A tryptophan on a helix of the Mrr restriction system protein from Gammaproteobacteria lies at the centre of the site considered here, and side chains from all three CDR loops of a nanobody gather around it. All structures and outcomes described are computed, by predicting each complex and assessing its interface, and none is measured.

The target sequence is: MLPLLKFSADGKEHTMQEAREGLAEIMGLTQEDLEERLPSGRQSTFANRVAWAKVYLTQAGVLESPKRGKFHISDRGRKVLTEGPDRNTATLTTTIVY

The starting nanobody is: QVQLVESGGGLVQPGGSLRLSCAASGFTIKDHDMTWVRQAPGKGPEWIAVIYSGGNIHRTDSTKGRFTISRDNAKNTLYLQMTSLKPEDTALYYCAKLTEDDDAYLYRGPGTQVTVSS

Residues are numbered sequentially along each chain, not by an antibody scheme. At the start, binder D33, T35, V50, Y52, L98 and L106 surround the tryptophan, target W52. Binder D31 forms a salt bridge with target R42, while CDR3 reaches target K54, R68 and G69. Each variant is built on the best design so far and compared with it.

The CDR3 swap Y105->R comes out behind in the prediction. The tyrosine rests against target R68, whereas the arginine cannot be placed reliably. A positive side chain may be a poor substitute for an aromatic ring beside another arginine.

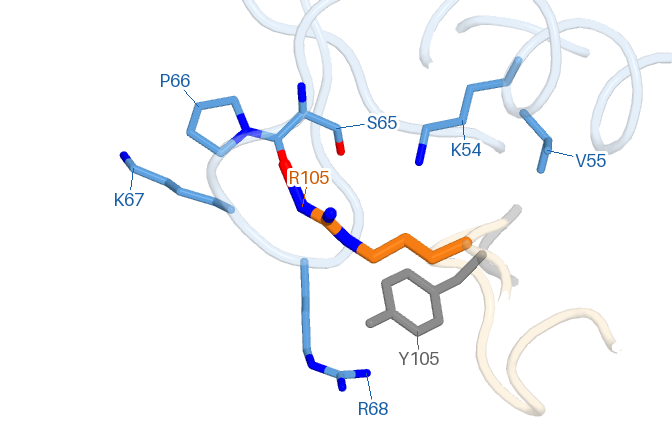
Y105->R near target K54, S65 and R68, with the old side chain gray, the new one orange and target residues blue. In every panel, a dashed line is a polar contact in that particular model; only those that persist from model to model count as bonds in the text.

With D101->T, also in CDR3, the modelled interface deteriorates. The aspartate has no consistent partner on the target and the threonine's position is uncertain, so contacts do not explain the loss.

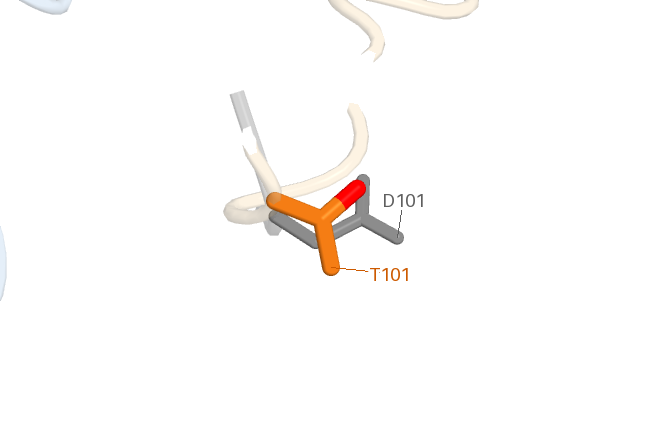
D101->T, with no target residue close enough to be drawn.

L98->F, near the start of CDR3, falls behind in the prediction. The leucine lies against target W52, and no dependable arrangement emerges for phenylalanine. A rigid ring may fit this space less well than a smaller, branched side chain.

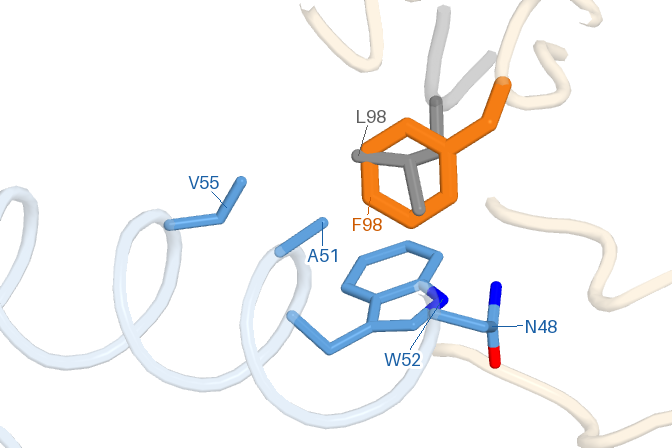
L98->F beside target A51, W52 and V55.

After D103->L in CDR3, the modelled interface deteriorates sharply. The aspartate leans on target R68, and its backbone hydrogen-bonds to that of target G69. The leucine's placement is unresolved, but losing a negative charge beside an arginine is a plausible cost.

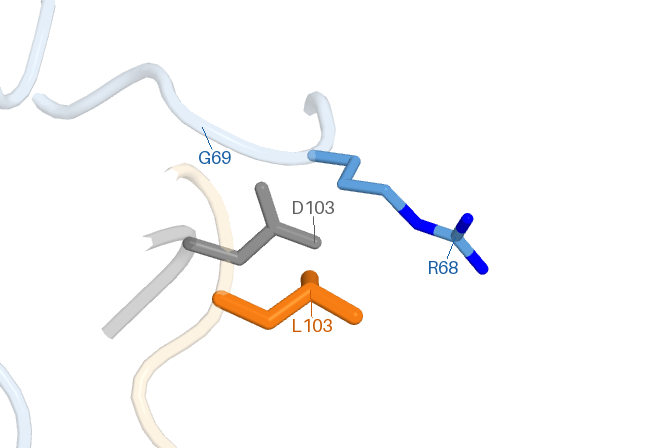
D103->L beside target R68 and G69.

The variant L98->Y comes out far behind in the prediction. Leucine's contact with target W52 again gives way to an uncertain geometry. Both aromatic replacements may be too bulky, and tyrosine adds a hydroxyl that could be costly to bury.

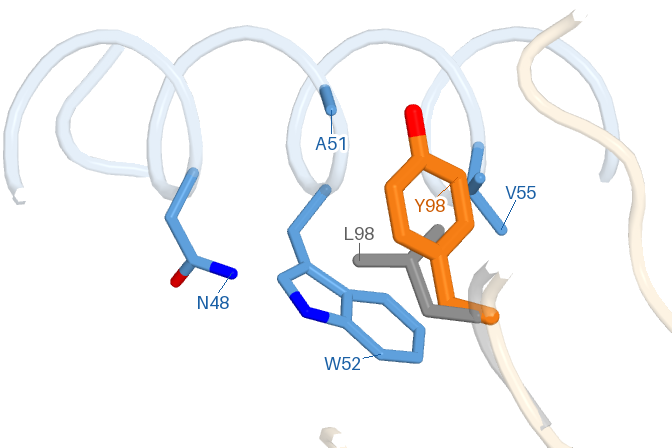
L98->Y with target N48, A51, W52 and V55.

In CDR2, H58->I makes the modelled interface deteriorate greatly. The histidine touches target T95, while the isoleucine has no trustworthy position. The ring's flat shape or its polarity may suit the threonine better than a branched hydrocarbon does.

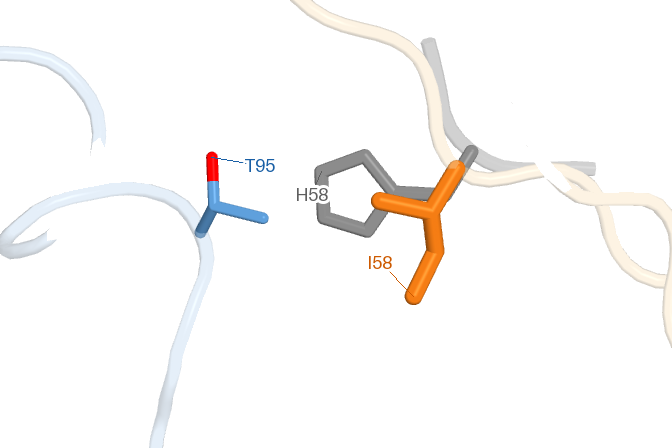
H58->I near target T95, with the variant laid onto the earlier design's pose.

E100->L in CDR3 leaves the prediction about level. The glutamate only grazes target R42, whereas leucine settles against target A47 and A51. Binder D103 gains a salt bridge to target K54 and rearranges its contacts with G69, but binder A104 and Y105 lose their packing against target K54 and R68, respectively. Gains and losses may cancel, and the swap is not kept.

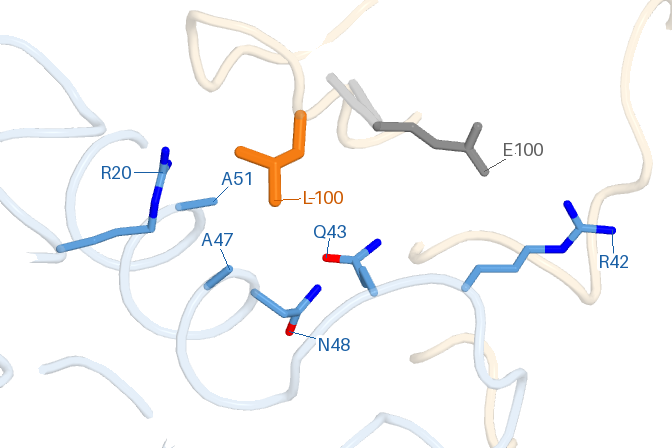
E100->L among target R42, A47 and A51.

The pair H32->N/E100->A, spanning CDR1 and CDR3, comes out behind in the prediction. Both original residues merely brush target R42, and neither replacement can be located with confidence. This variant alone cannot assign the loss to either swap.

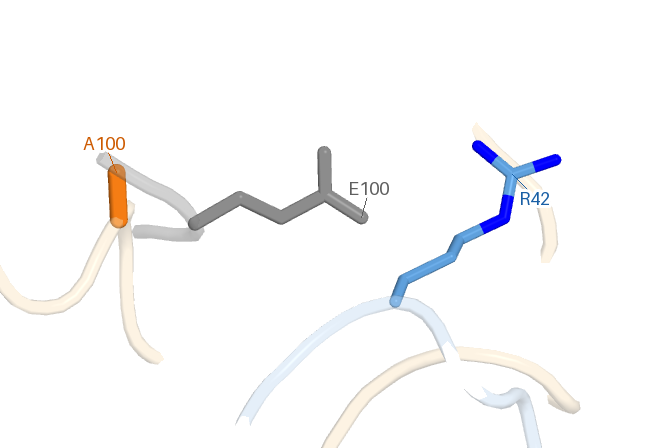
The E100->A swap of the pair, near target R42.

With L106->Q in CDR3, the modelled interface deteriorates. The leucine covers target W52 and V55, a nonpolar patch on the helix. The glutamine's contacts are unclear, but its polar amide is probably a poorer match for that surface.

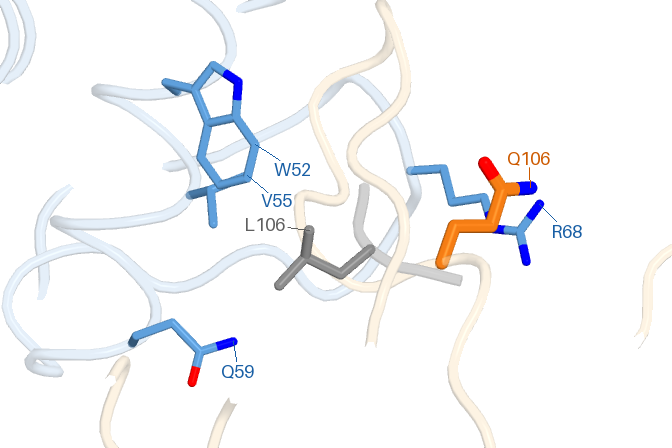
L106->Q near target W52 and V55, with the variant superimposed on the earlier design's pose.

H32->N/H58->I ends up behind in the prediction. Binder H32 skims target R42 and binder H58 rests on target T95, while both replacements are poorly defined. The loss is smaller than with H58->I alone, for reasons the contacts do not reveal.

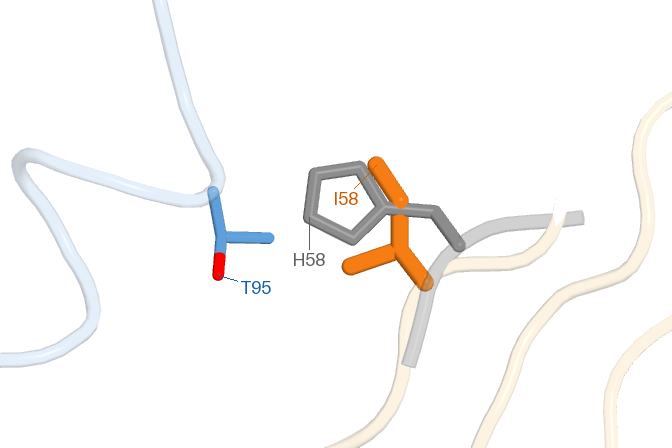
The H58->I swap of the pair, beside target T95.

On its own, E100->A comes out ahead in the prediction and replaces the starting sequence as the best design so far. The glutamate's marginal touch on target R42 disappears, and alanine makes no lasting contact, so the benefit seems indirect. Leucine removes the same charge without a gain, suggesting that small size matters, perhaps by letting CDR3 settle. The result also implicates H32->N in the loss seen when it accompanies this swap.

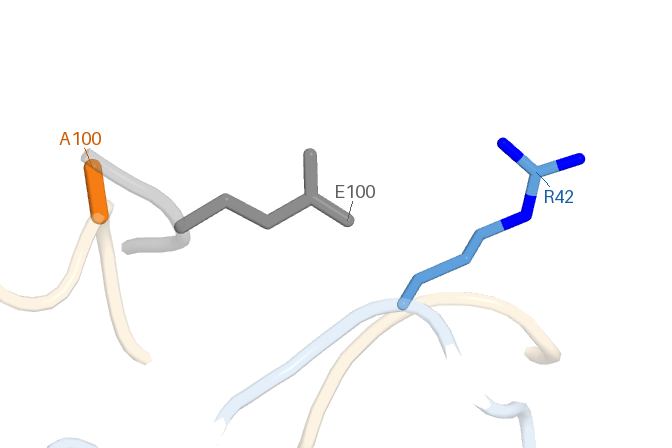
E100->A near target R42.

On this new background, D102->L in CDR3 causes the modelled interface to deteriorate severely. The aspartate here forms a salt bridge with target R20. Leucine finds no reliable placement and cannot supply that charge pairing, which probably accounts for the loss.

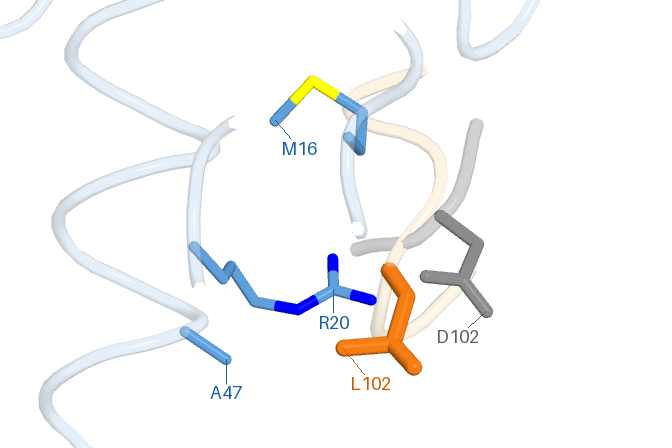
D102->L with target M16, R20 and A47.

Y105->R, now alongside binder A100, comes out far behind in the prediction. The tyrosine both lies against target R68 and hydrogen-bonds to it. Arginine instead rests on target S65, bonding to its side chain and to the backbone of S65 and K67, but brings its positive charge close to target K54. Elsewhere, binder W47 and D103 gain hydrogen bonds to target Y56 and K54, and binder D101 loses contact with target A47. Repulsion and the lost contacts may outweigh the new bonds.

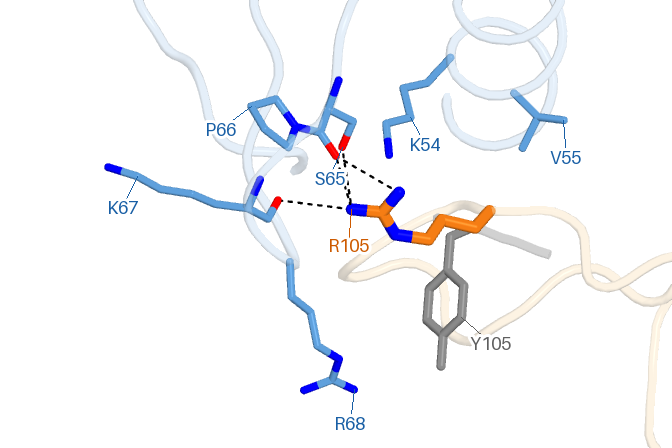
Y105->R among target K54, S65, K67 and R68.

When D101->T is made on the same background, the modelled interface deteriorates markedly. The aspartate now sits against target A47 and A51, while the threonine's position remains in doubt. Branching near the backbone might disturb the loop in this setting, though the contacts do not establish a cause.

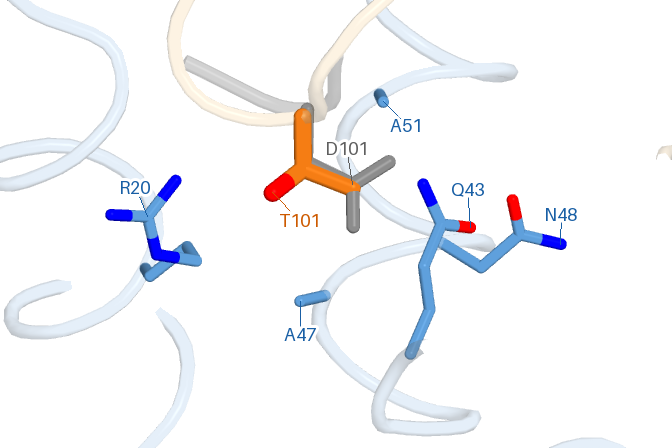
D101->T near target R20, A47 and A51.

G54->P/L106->Q falls far behind in the prediction. The CDR2 glycine lightly touches target P39, the leucine covers target W52 and V55, and neither new residue is placed convincingly. The loss exceeds that of L106->Q alone, so proline's rigid backbone may add strain, although the backgrounds differ.

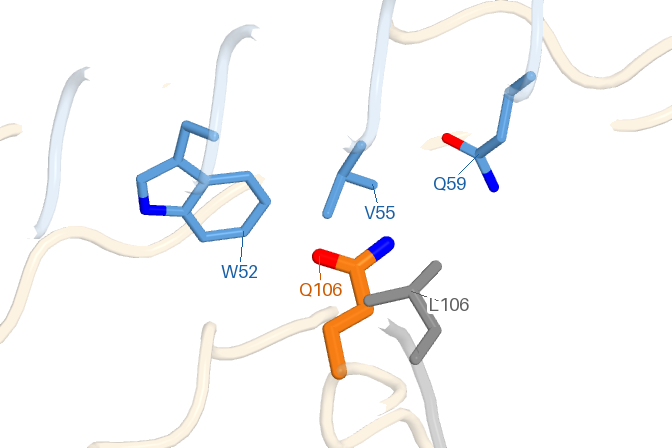
The L106->Q swap of the pair, with target W52, V55 and Q59.

With S53->E/Y105->R, the modelled interface improves, and both swaps join E100->A in the best design so far. In CDR2, the serine hydrogen-bonds to target Q43. The longer glutamate lies along target L38 and P39, hydrogen-bonds to the backbone and side chain of S40, and forms a salt bridge with R42. Binder R105 again trades target R68 for bonds to S65 and K67, still close to K54. Binder H58 and L98 also gain packing against target T95 and A51. Since Y105->R alone does so poorly on this background, the glutamate appears to make the difference, probably by complementing a polar, positively charged loop. Whether the arginine helps in its company is untested.

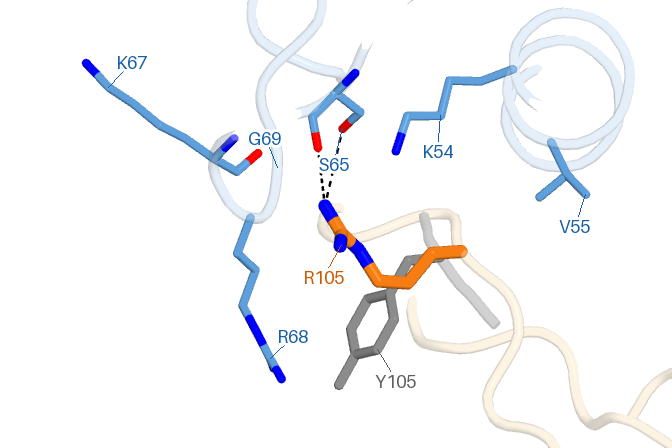
The Y105->R swap of the pair, near target K54, S65, K67 and R68.

Added to this design, D101->T comes out ahead in the prediction and is kept. The aspartate lies against target Q43 and A47, whereas threonine contacts A47 and A51 and hydrogen-bonds through its backbone to target R20. Binder R105 gains packing on target R68 as binder D103 loses it; D103 also loses a backbone bond to target K54, and binder E53 leaves target P39. Threonine's methyl group plausibly suits the two alanines. Because the same swap loses on both earlier backgrounds, its benefit seems to depend on binder E53, R105 or both.

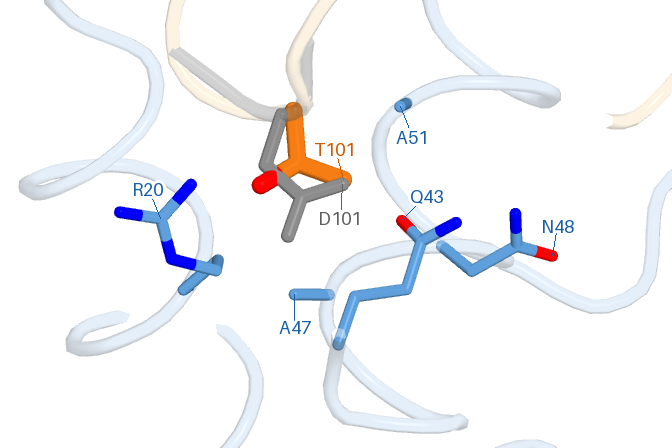
D101->T with target R20, Q43, A47 and A51.

The best design overall carries S53->E/E100->A/D101->T/Y105->R and comes out far ahead of the start, with a confidently predicted interface.

Its sequence is: QVQLVESGGGLVQPGGSLRLSCAASGFTIKDHDMTWVRQAPGKGPEWIAVIYEGGNIHRTDSTKGRFTISRDNAKNTLYLQMTSLKPEDTALYYCAKLTATDDARLYRGPGTQVTVSS

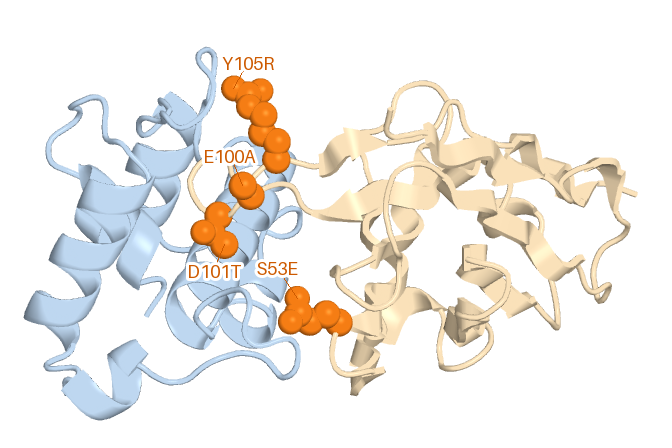
The whole final complex, with the target pale blue, the binder pale orange and side chains that differ from the start as orange spheres.

Against this target, the predictions favor a close-fitting enclosure of W52. Binder D33 hydrogen-bonds to target N48 and W52, while binder T35, V50, Y52, L98 and L106 pack around the indole. Leucine is preferred to aromatic rings at binder position 98 and to glutamine at 106. Framework residues P45 and W47 extend the interface to target Q59 and Y56, and binder A104 fits against target M16, A51 and K54, though these positions are not varied.

Around that core, the predictions favor acidic side chains: binder D31, D102 and D103 pair with target R42, R20 and R68, respectively, and binder E53 ends up hydrogen-bonded to target S40 and Q43. Alanine does best of the residues tried at binder position 100, whereas T101 and R105 are favored only in designs containing E53. The predictions argue against replacing binder D102 or D103 with leucine, or H58 with isoleucine, and against assuming that a swap behaves the same once other positions have changed.